The surface that the binder covers is made of a helical stretch, neighbouring strands and a few loops, and it mixes nonpolar patches with charged side chains. It belongs to a Bet v I/Major latex protein domain-containing protein from Adiantum capillus-veneris.

Target sequence: MKRVDHDVPTAHPVEEVWRVWIKNFQASLPRIVPEHYSSIDYLDGPPLAPGGIFLVKYNTASFPHFDSITARWDVIDHDKYCFKVAILEGGHLGEHSSVKNLSYSAQLVPGPEPNTCITKWTFEYDESIDHDFYEFIKEEMSIFGAAIESHMWSSRSST

Starting binder, a 70-residue minibinder: SYEGFKIMANMANGDSLRNLVKAFAYVMKNKDGDAHEDLEELAEKAKSMSDEELKAAMHKILDKYEAKLQ

Every structure here is computed, and every verdict on binding comes from those models rather than from measurement.

At the start, the binder's first helix lies against the target's P9 to A11, nearby loop residues and the region around E149. Its second helix runs along the target's K138 to A147. Each variant carries replacements in the binder and is compared with the template, the best design so far.

F5Y/N19S is predicted to weaken binding. In the first helix, Y5 keeps the phenylalanine's contacts with the target's A146, E149 and S150 and adds hydrogen bonds to S150. In the second, N19 rests against the target's H6 and K138, whereas the shorter serine only grazes that area. Lost packing may outweigh the new bonds, though the two effects cannot be separated. The starting design remains the template.

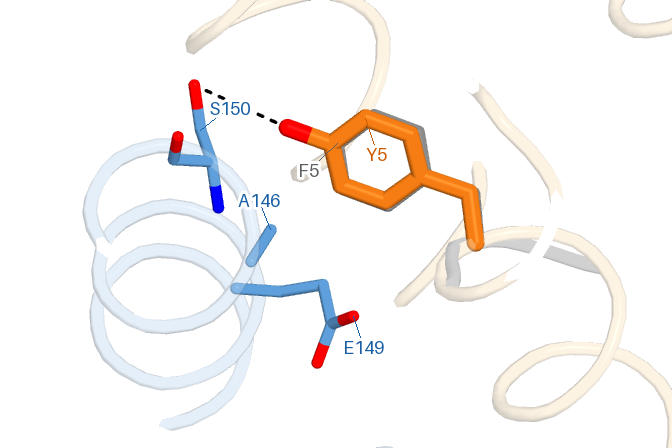
F5Y beside the target's A146, E149 and S150, with the old side chain gray, the new one orange and target residues blue. Here and below, any dashes link polar atoms that lie close in one sampled model; the discussion ignores those that don't recur across predictions.

The predicted consequence of I7M/F24K is much weaker binding. Methionine at 7 touches the target's A11 just as isoleucine does, but lysine at 24 gives up the phenylalanine's contact with the target's A146 and finds no steady partner. Trading an aromatic ring for a charge beside a nonpolar patch is the likelier cause.

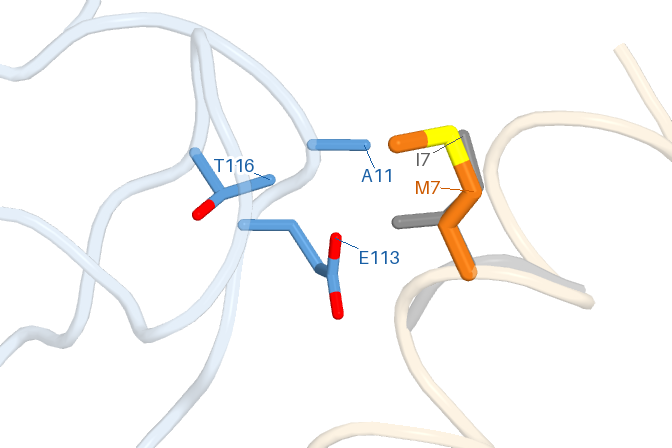
I7M with the target's A11, E113 and T116.

With D15L/L20F introduced, predicted affinity falls sharply. The binder can no longer be placed reliably on the target, so there are no new contacts to read. Leucine cannot make the salt bridge from the binder's D15 to the target's K138, and phenylalanine adds bulk where L20 skims the target's P9 and S142. Either could be responsible.

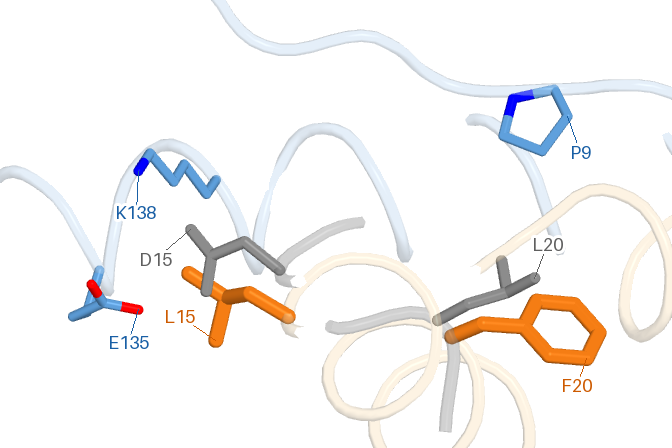
D15L/L20F with the target's P9, E135 and K138.

G4P/N19V has essentially no effect on predicted binding. Proline in the first helix reaches the target's E149 and W153, which glycine hardly meets, and valine at 19 adds the target's E139 to its existing partners. Meanwhile, the binder's F5 loses packing and its S16 loses a hydrogen bond to the backbone of the target's D7. Gains and losses may cancel, and the template stays.

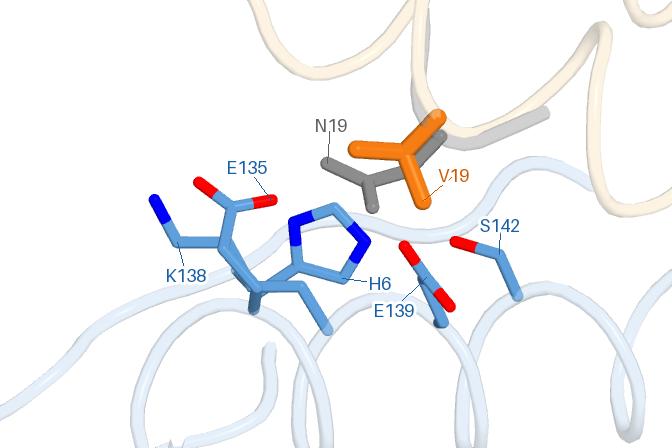
N19V with the target's H6, K138 and E139.

The modelled consequence of A12I is stronger binding. In the loop between the binder's first two helices, alanine scarcely reaches the target's P9, while isoleucine sits against it. The binder's L20 now meets P9 too, although its F5 and Y26 shed some contacts. A proline ring offers a nonpolar face, and covering it more fully probably explains the gain. This variant becomes the template.

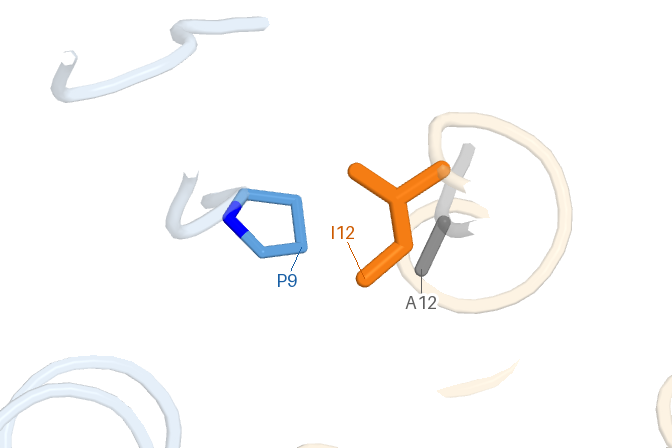
A12I with the target's P9.

With N19Y/L69E introduced, predicted affinity rises. Tyrosine keeps the asparagine's contacts with the target's H6 and K138 and extends to E139. A broad ring can lie along the carbon stems of charged side chains while its hydroxyl tolerates their polar surroundings. Position 69, in the fourth helix, has no stable contact with the target before or after, so tyrosine is the more plausible contributor. Both replacements enter the template.

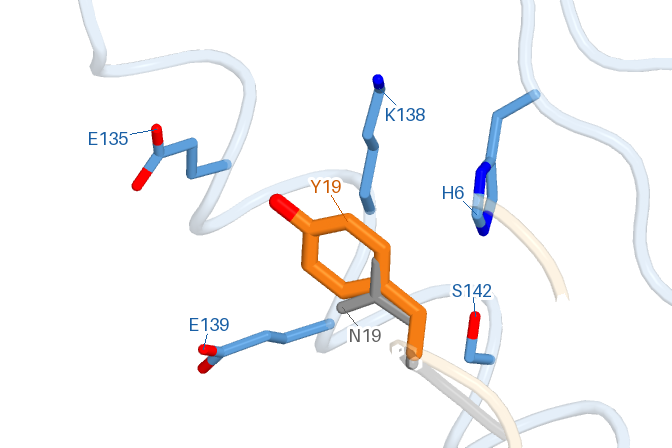
N19Y with the target's H6, E135, K138 and E139.

L20F/Y26R is predicted to weaken binding greatly. Despite its size, phenylalanine at 20 makes poorer contact with the target's P9 than leucine does. Arginine at 26 still touches the target's I143, but exchanges the tyrosine's packing and hydrogen bond at H36 for a bond to the backbone of the target's S62. The binder's I7 and F24 also lose their contacts. Both variants containing L20F fare badly, which casts suspicion on it, but neither tests it alone.

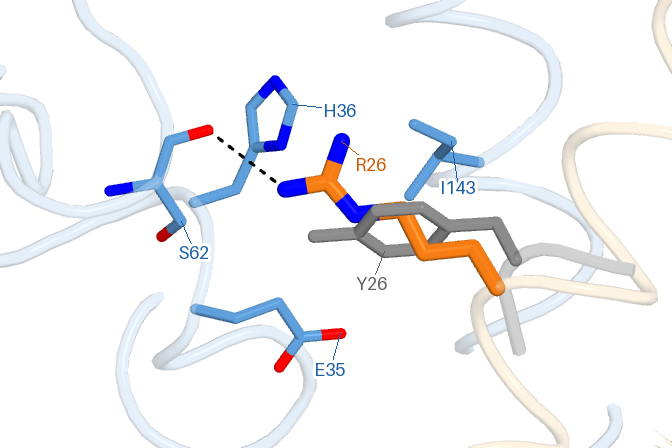
Y26R with the target's E35, H36, S62 and I143.

For K22R/V27M, the predicted consequence is strengthened binding. Both positions lie in the second helix. Lysine at 22 forms a salt bridge with the target's E139, while arginine's broad charged group engages E135 as well. Methionine at 27 covers the target's A146 and A147, as valine does, with a longer and more flexible side chain. The extra salt bridge and a better nonpolar fit could each help, and the pair is carried forward.

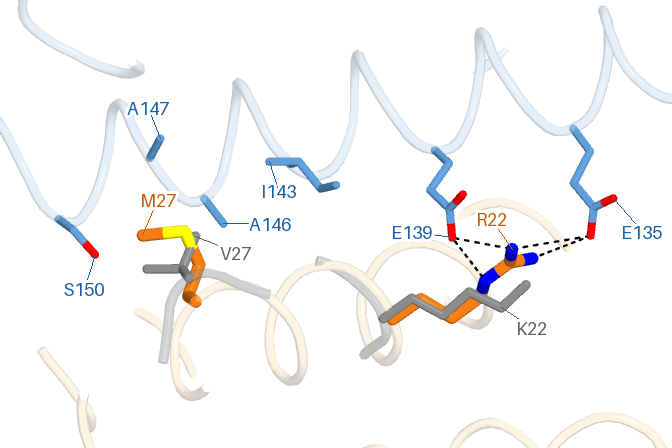
K22R/V27M with the target's E135, E139, A146 and A147.

With Y19S introduced, modelled affinity falls. The template's tyrosine spans the target's H6, E135, K138 and E139, whereas serine only brushes H6, K138 and S142. This single replacement suggests that the ring's coverage matters, and that serine may also have hurt F5Y/N19S.

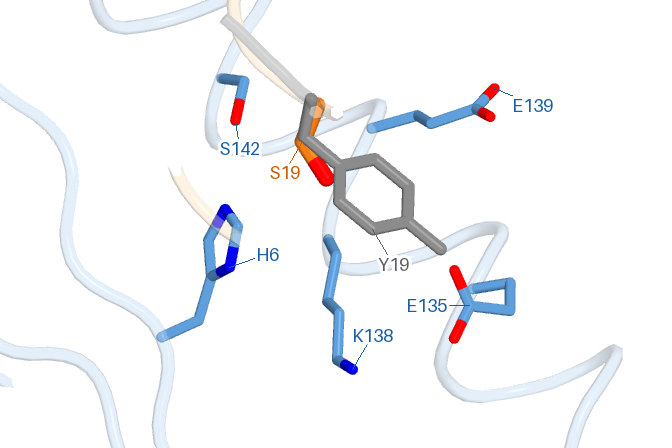
Y19S with the target's H6, E135, K138, E139 and S142.

S1R/L20M weakens predicted binding. At the binder's N-terminus, serine lies against the target's W153, but arginine makes only glancing contact. Methionine at 20 keeps the target's P9 and adds S142, while the binder's S16 loses its packing against the target's D7. These small shifts do not single out a cause, but the added contact evidently does not ensure a gain.

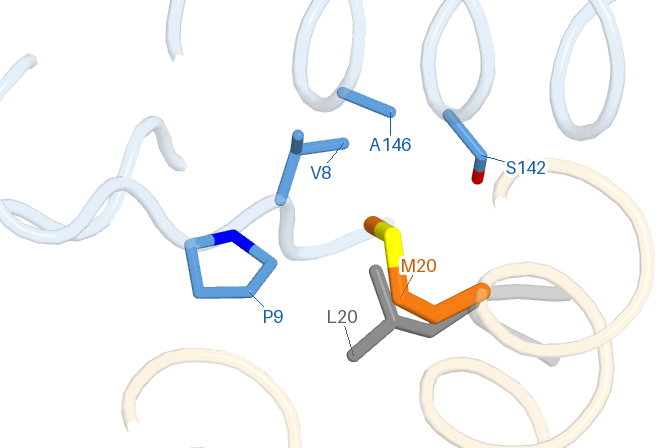
L20M with the target's V8, P9, S142 and A146.

The computed consequence of M8W is a large loss of binding. In the template, this first-helix methionine fits against the target's P9, T10 and E149. With tryptophan, no dependable model of the complex emerges. A slender, flexible chain can probably thread between the target's strand and helix where a rigid double ring cannot.

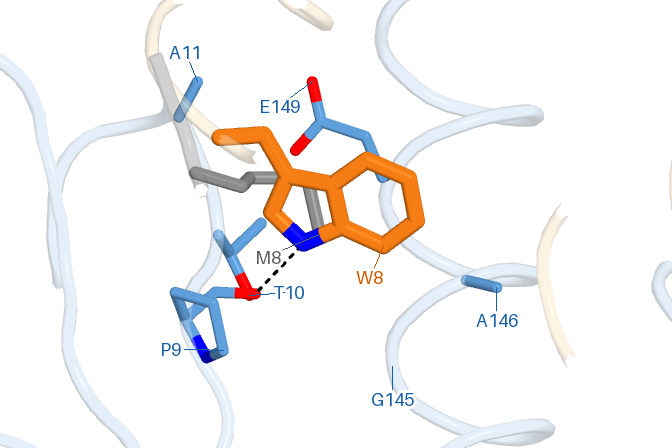
M8W with the target's P9, T10, A146 and E149.

With M11N introduced, predicted affinity drops. Methionine, also in the first helix, reaches the target's P9, P112, T116 and I118. Asparagine keeps P112 and T116 and forms hydrogen bonds to the target's E113, but abandons P9 and I118. Exposed hydrogen bonds compete with water, which may be why they fail to repay the lost nonpolar contact.

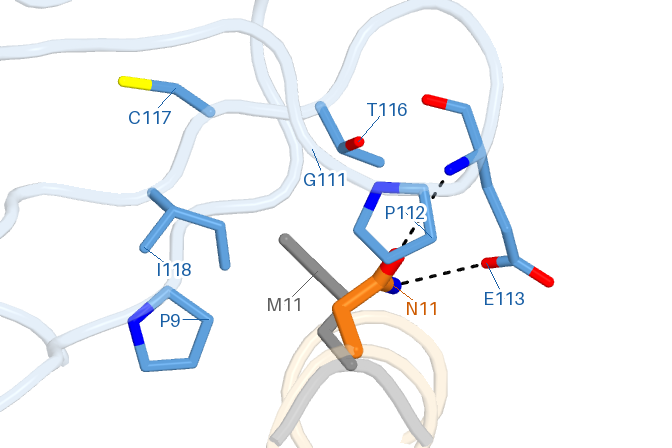
M11N with the target's P9, P112, E113, T116 and I118.

Y19R is expected to weaken binding. Arginine still lies against the target's H6 and K138, and it forms salt bridges with E135 and E139. However, it brings a positive charge close to K138, and the binder's R22 already pairs with both glutamates. This mixed-charge patch seems better served by the neutral ring.

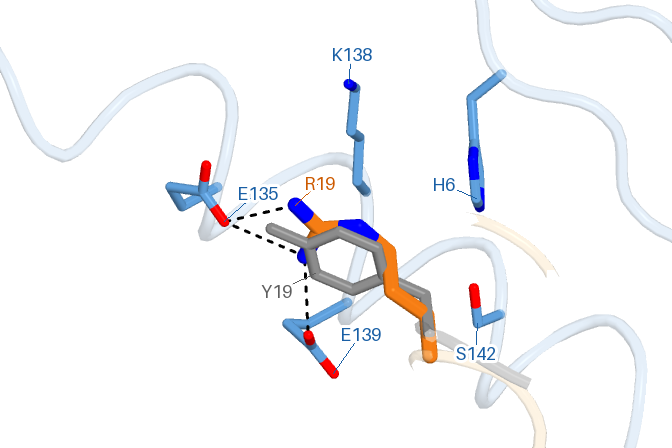
Y19R with the target's H6, E135, K138 and E139.

The predicted consequence of S1N is preserved binding. Asparagine rests on the target's W153 as serine does, and the other contacts are unchanged. Either small polar residue appears adequate at this end of the chain, and the template keeps serine.

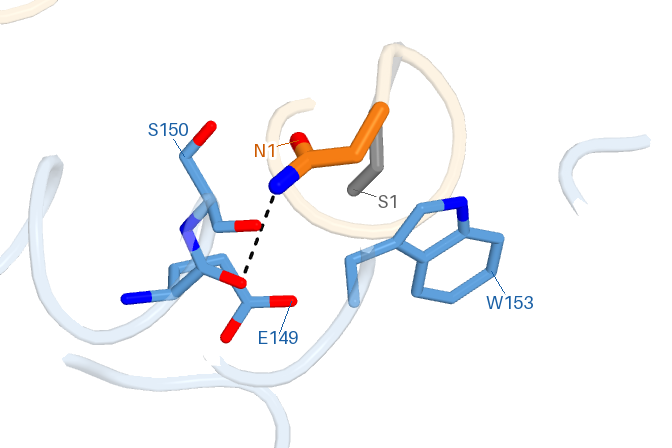
S1N with the target's E149, S150 and W153.

With M8F/Y19F introduced, modelled affinity falls steeply. No trustworthy placement of the binder is found. Position 19 loses only a hydroxyl, whereas position 8 again receives a rigid ring in place of the methionine that meets the target's P9, T10 and E149. The result with M8W points toward position 8, leaving the value of the hydroxyl unsettled.

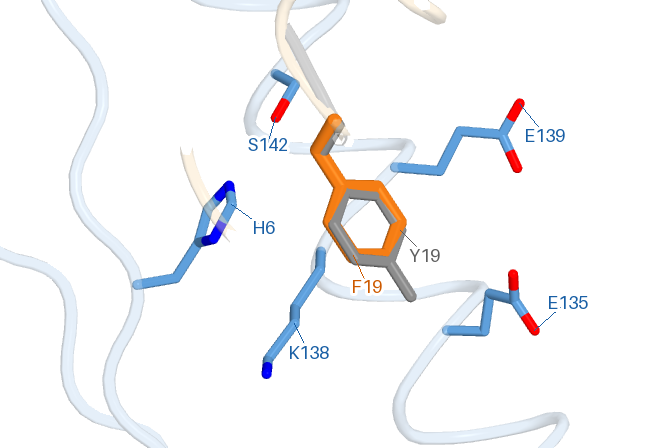
Y19F with the target's H6, E135, K138 and E139.

S16D leaves predicted binding about the same. In the second helix, aspartate retains the serine's packing and hydrogen bond to the backbone of the target's D7, and adds packing and a hydrogen bond at the target's H6. It also sets a negative charge near that of D7, which may offset the benefit. The template is unchanged.

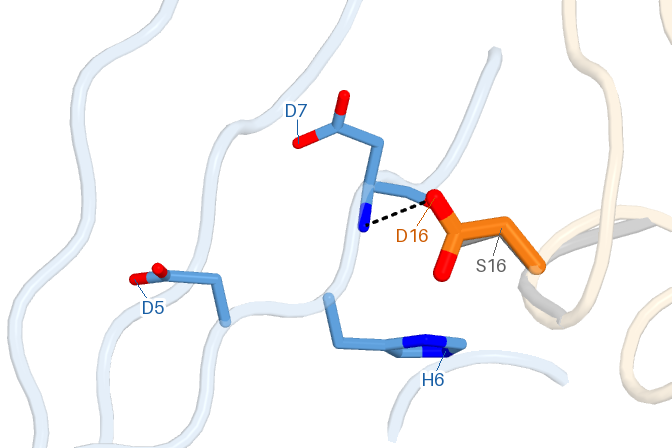
S16D with the target's D5, H6 and D7.

For G4Q/A23N, the modelled consequence is greatly weakened binding. Glutamine at 4 gains contact with the target's A11. In the second helix, A23 fits against the target's S142 and I143, while asparagine bonds to the backbone of S142 and trades I143 for A146. The binder's S1 and F5 lose their usual partners, suggesting that added bulk at one or both positions shifts how the binder sits.

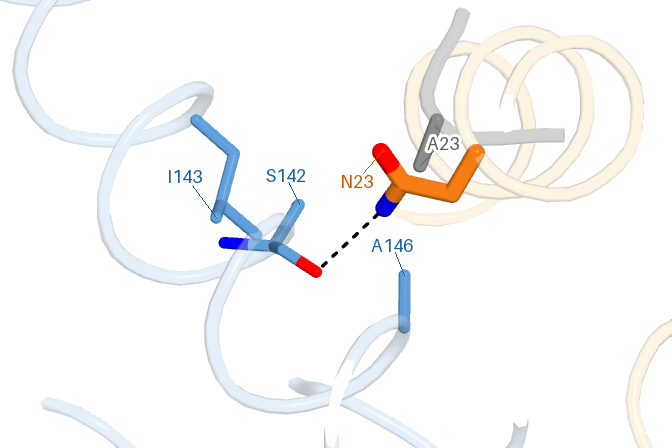
A23N with the target's S142, I143 and A146.

With I12A/Y19P introduced, predicted affinity falls a long way. Alanine at 12 withdraws from the target's P9, undoing the earlier gain. Proline at 19 keeps the target's H6 and K138 but loses E135 and E139, and it may strain the second helix because it has no backbone NH to donate a hydrogen bond. Both replacements probably contribute.

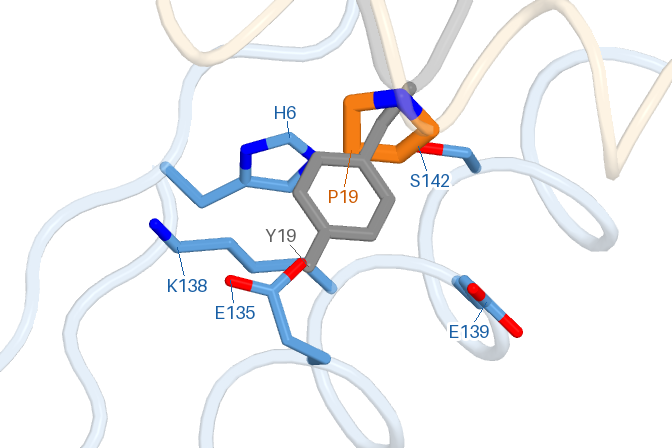
Y19P with the target's H6, E135, K138 and E139.

The best design overall carries A12I/N19Y/K22R/V27M/L69E. It is predicted to bind far better than the starting design, and its interface is modelled with confidence.

Final binder: SYEGFKIMANMINGDSLRYLVRAFAYMMKNKDGDAHEDLEELAEKAKSMSDEELKAAMHKILDKYEAKEQ

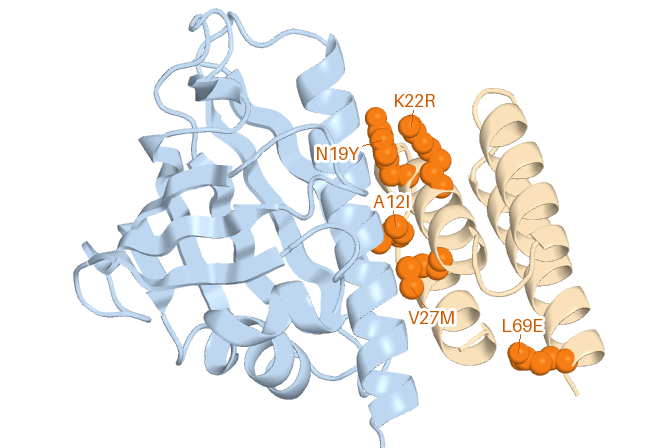
The final complex, with the target pale blue, the binder pale orange and side chains that differ from the start shown as orange spheres.

Against this target, the predictions favor nonpolar coverage of its P9 and the surrounding surface, supplied by flexible methionines at binder positions 8 and 11, isoleucine at 12 and leucine at 20. Along the target's helix, they favor a neutral aromatic ring, tyrosine, at binder position 19, spanning the target's H6, E135, K138 and E139. The best model places the binder's R22 against the target's two glutamates and its D15 against the target's K138. It covers the target's I143, A146 and A147 with the binder's F5, A23, F24 and M27, and reaches the target's H36 with Y26. Support for these last assignments comes from paired replacements, so their individual weight is less certain.

Binder positions 1 and 16 tolerate the modest polar replacements S1N and S16D. The models argue against bulky rings at 8, asparagine at 11, and serine or arginine at 19. More tentatively, they disfavor phenylalanine at 20, proline at 19, extra bulk at 23 and a charge at 24. Across these variants, the predictions favor keeping well-fitted packing over trading it for new hydrogen bonds.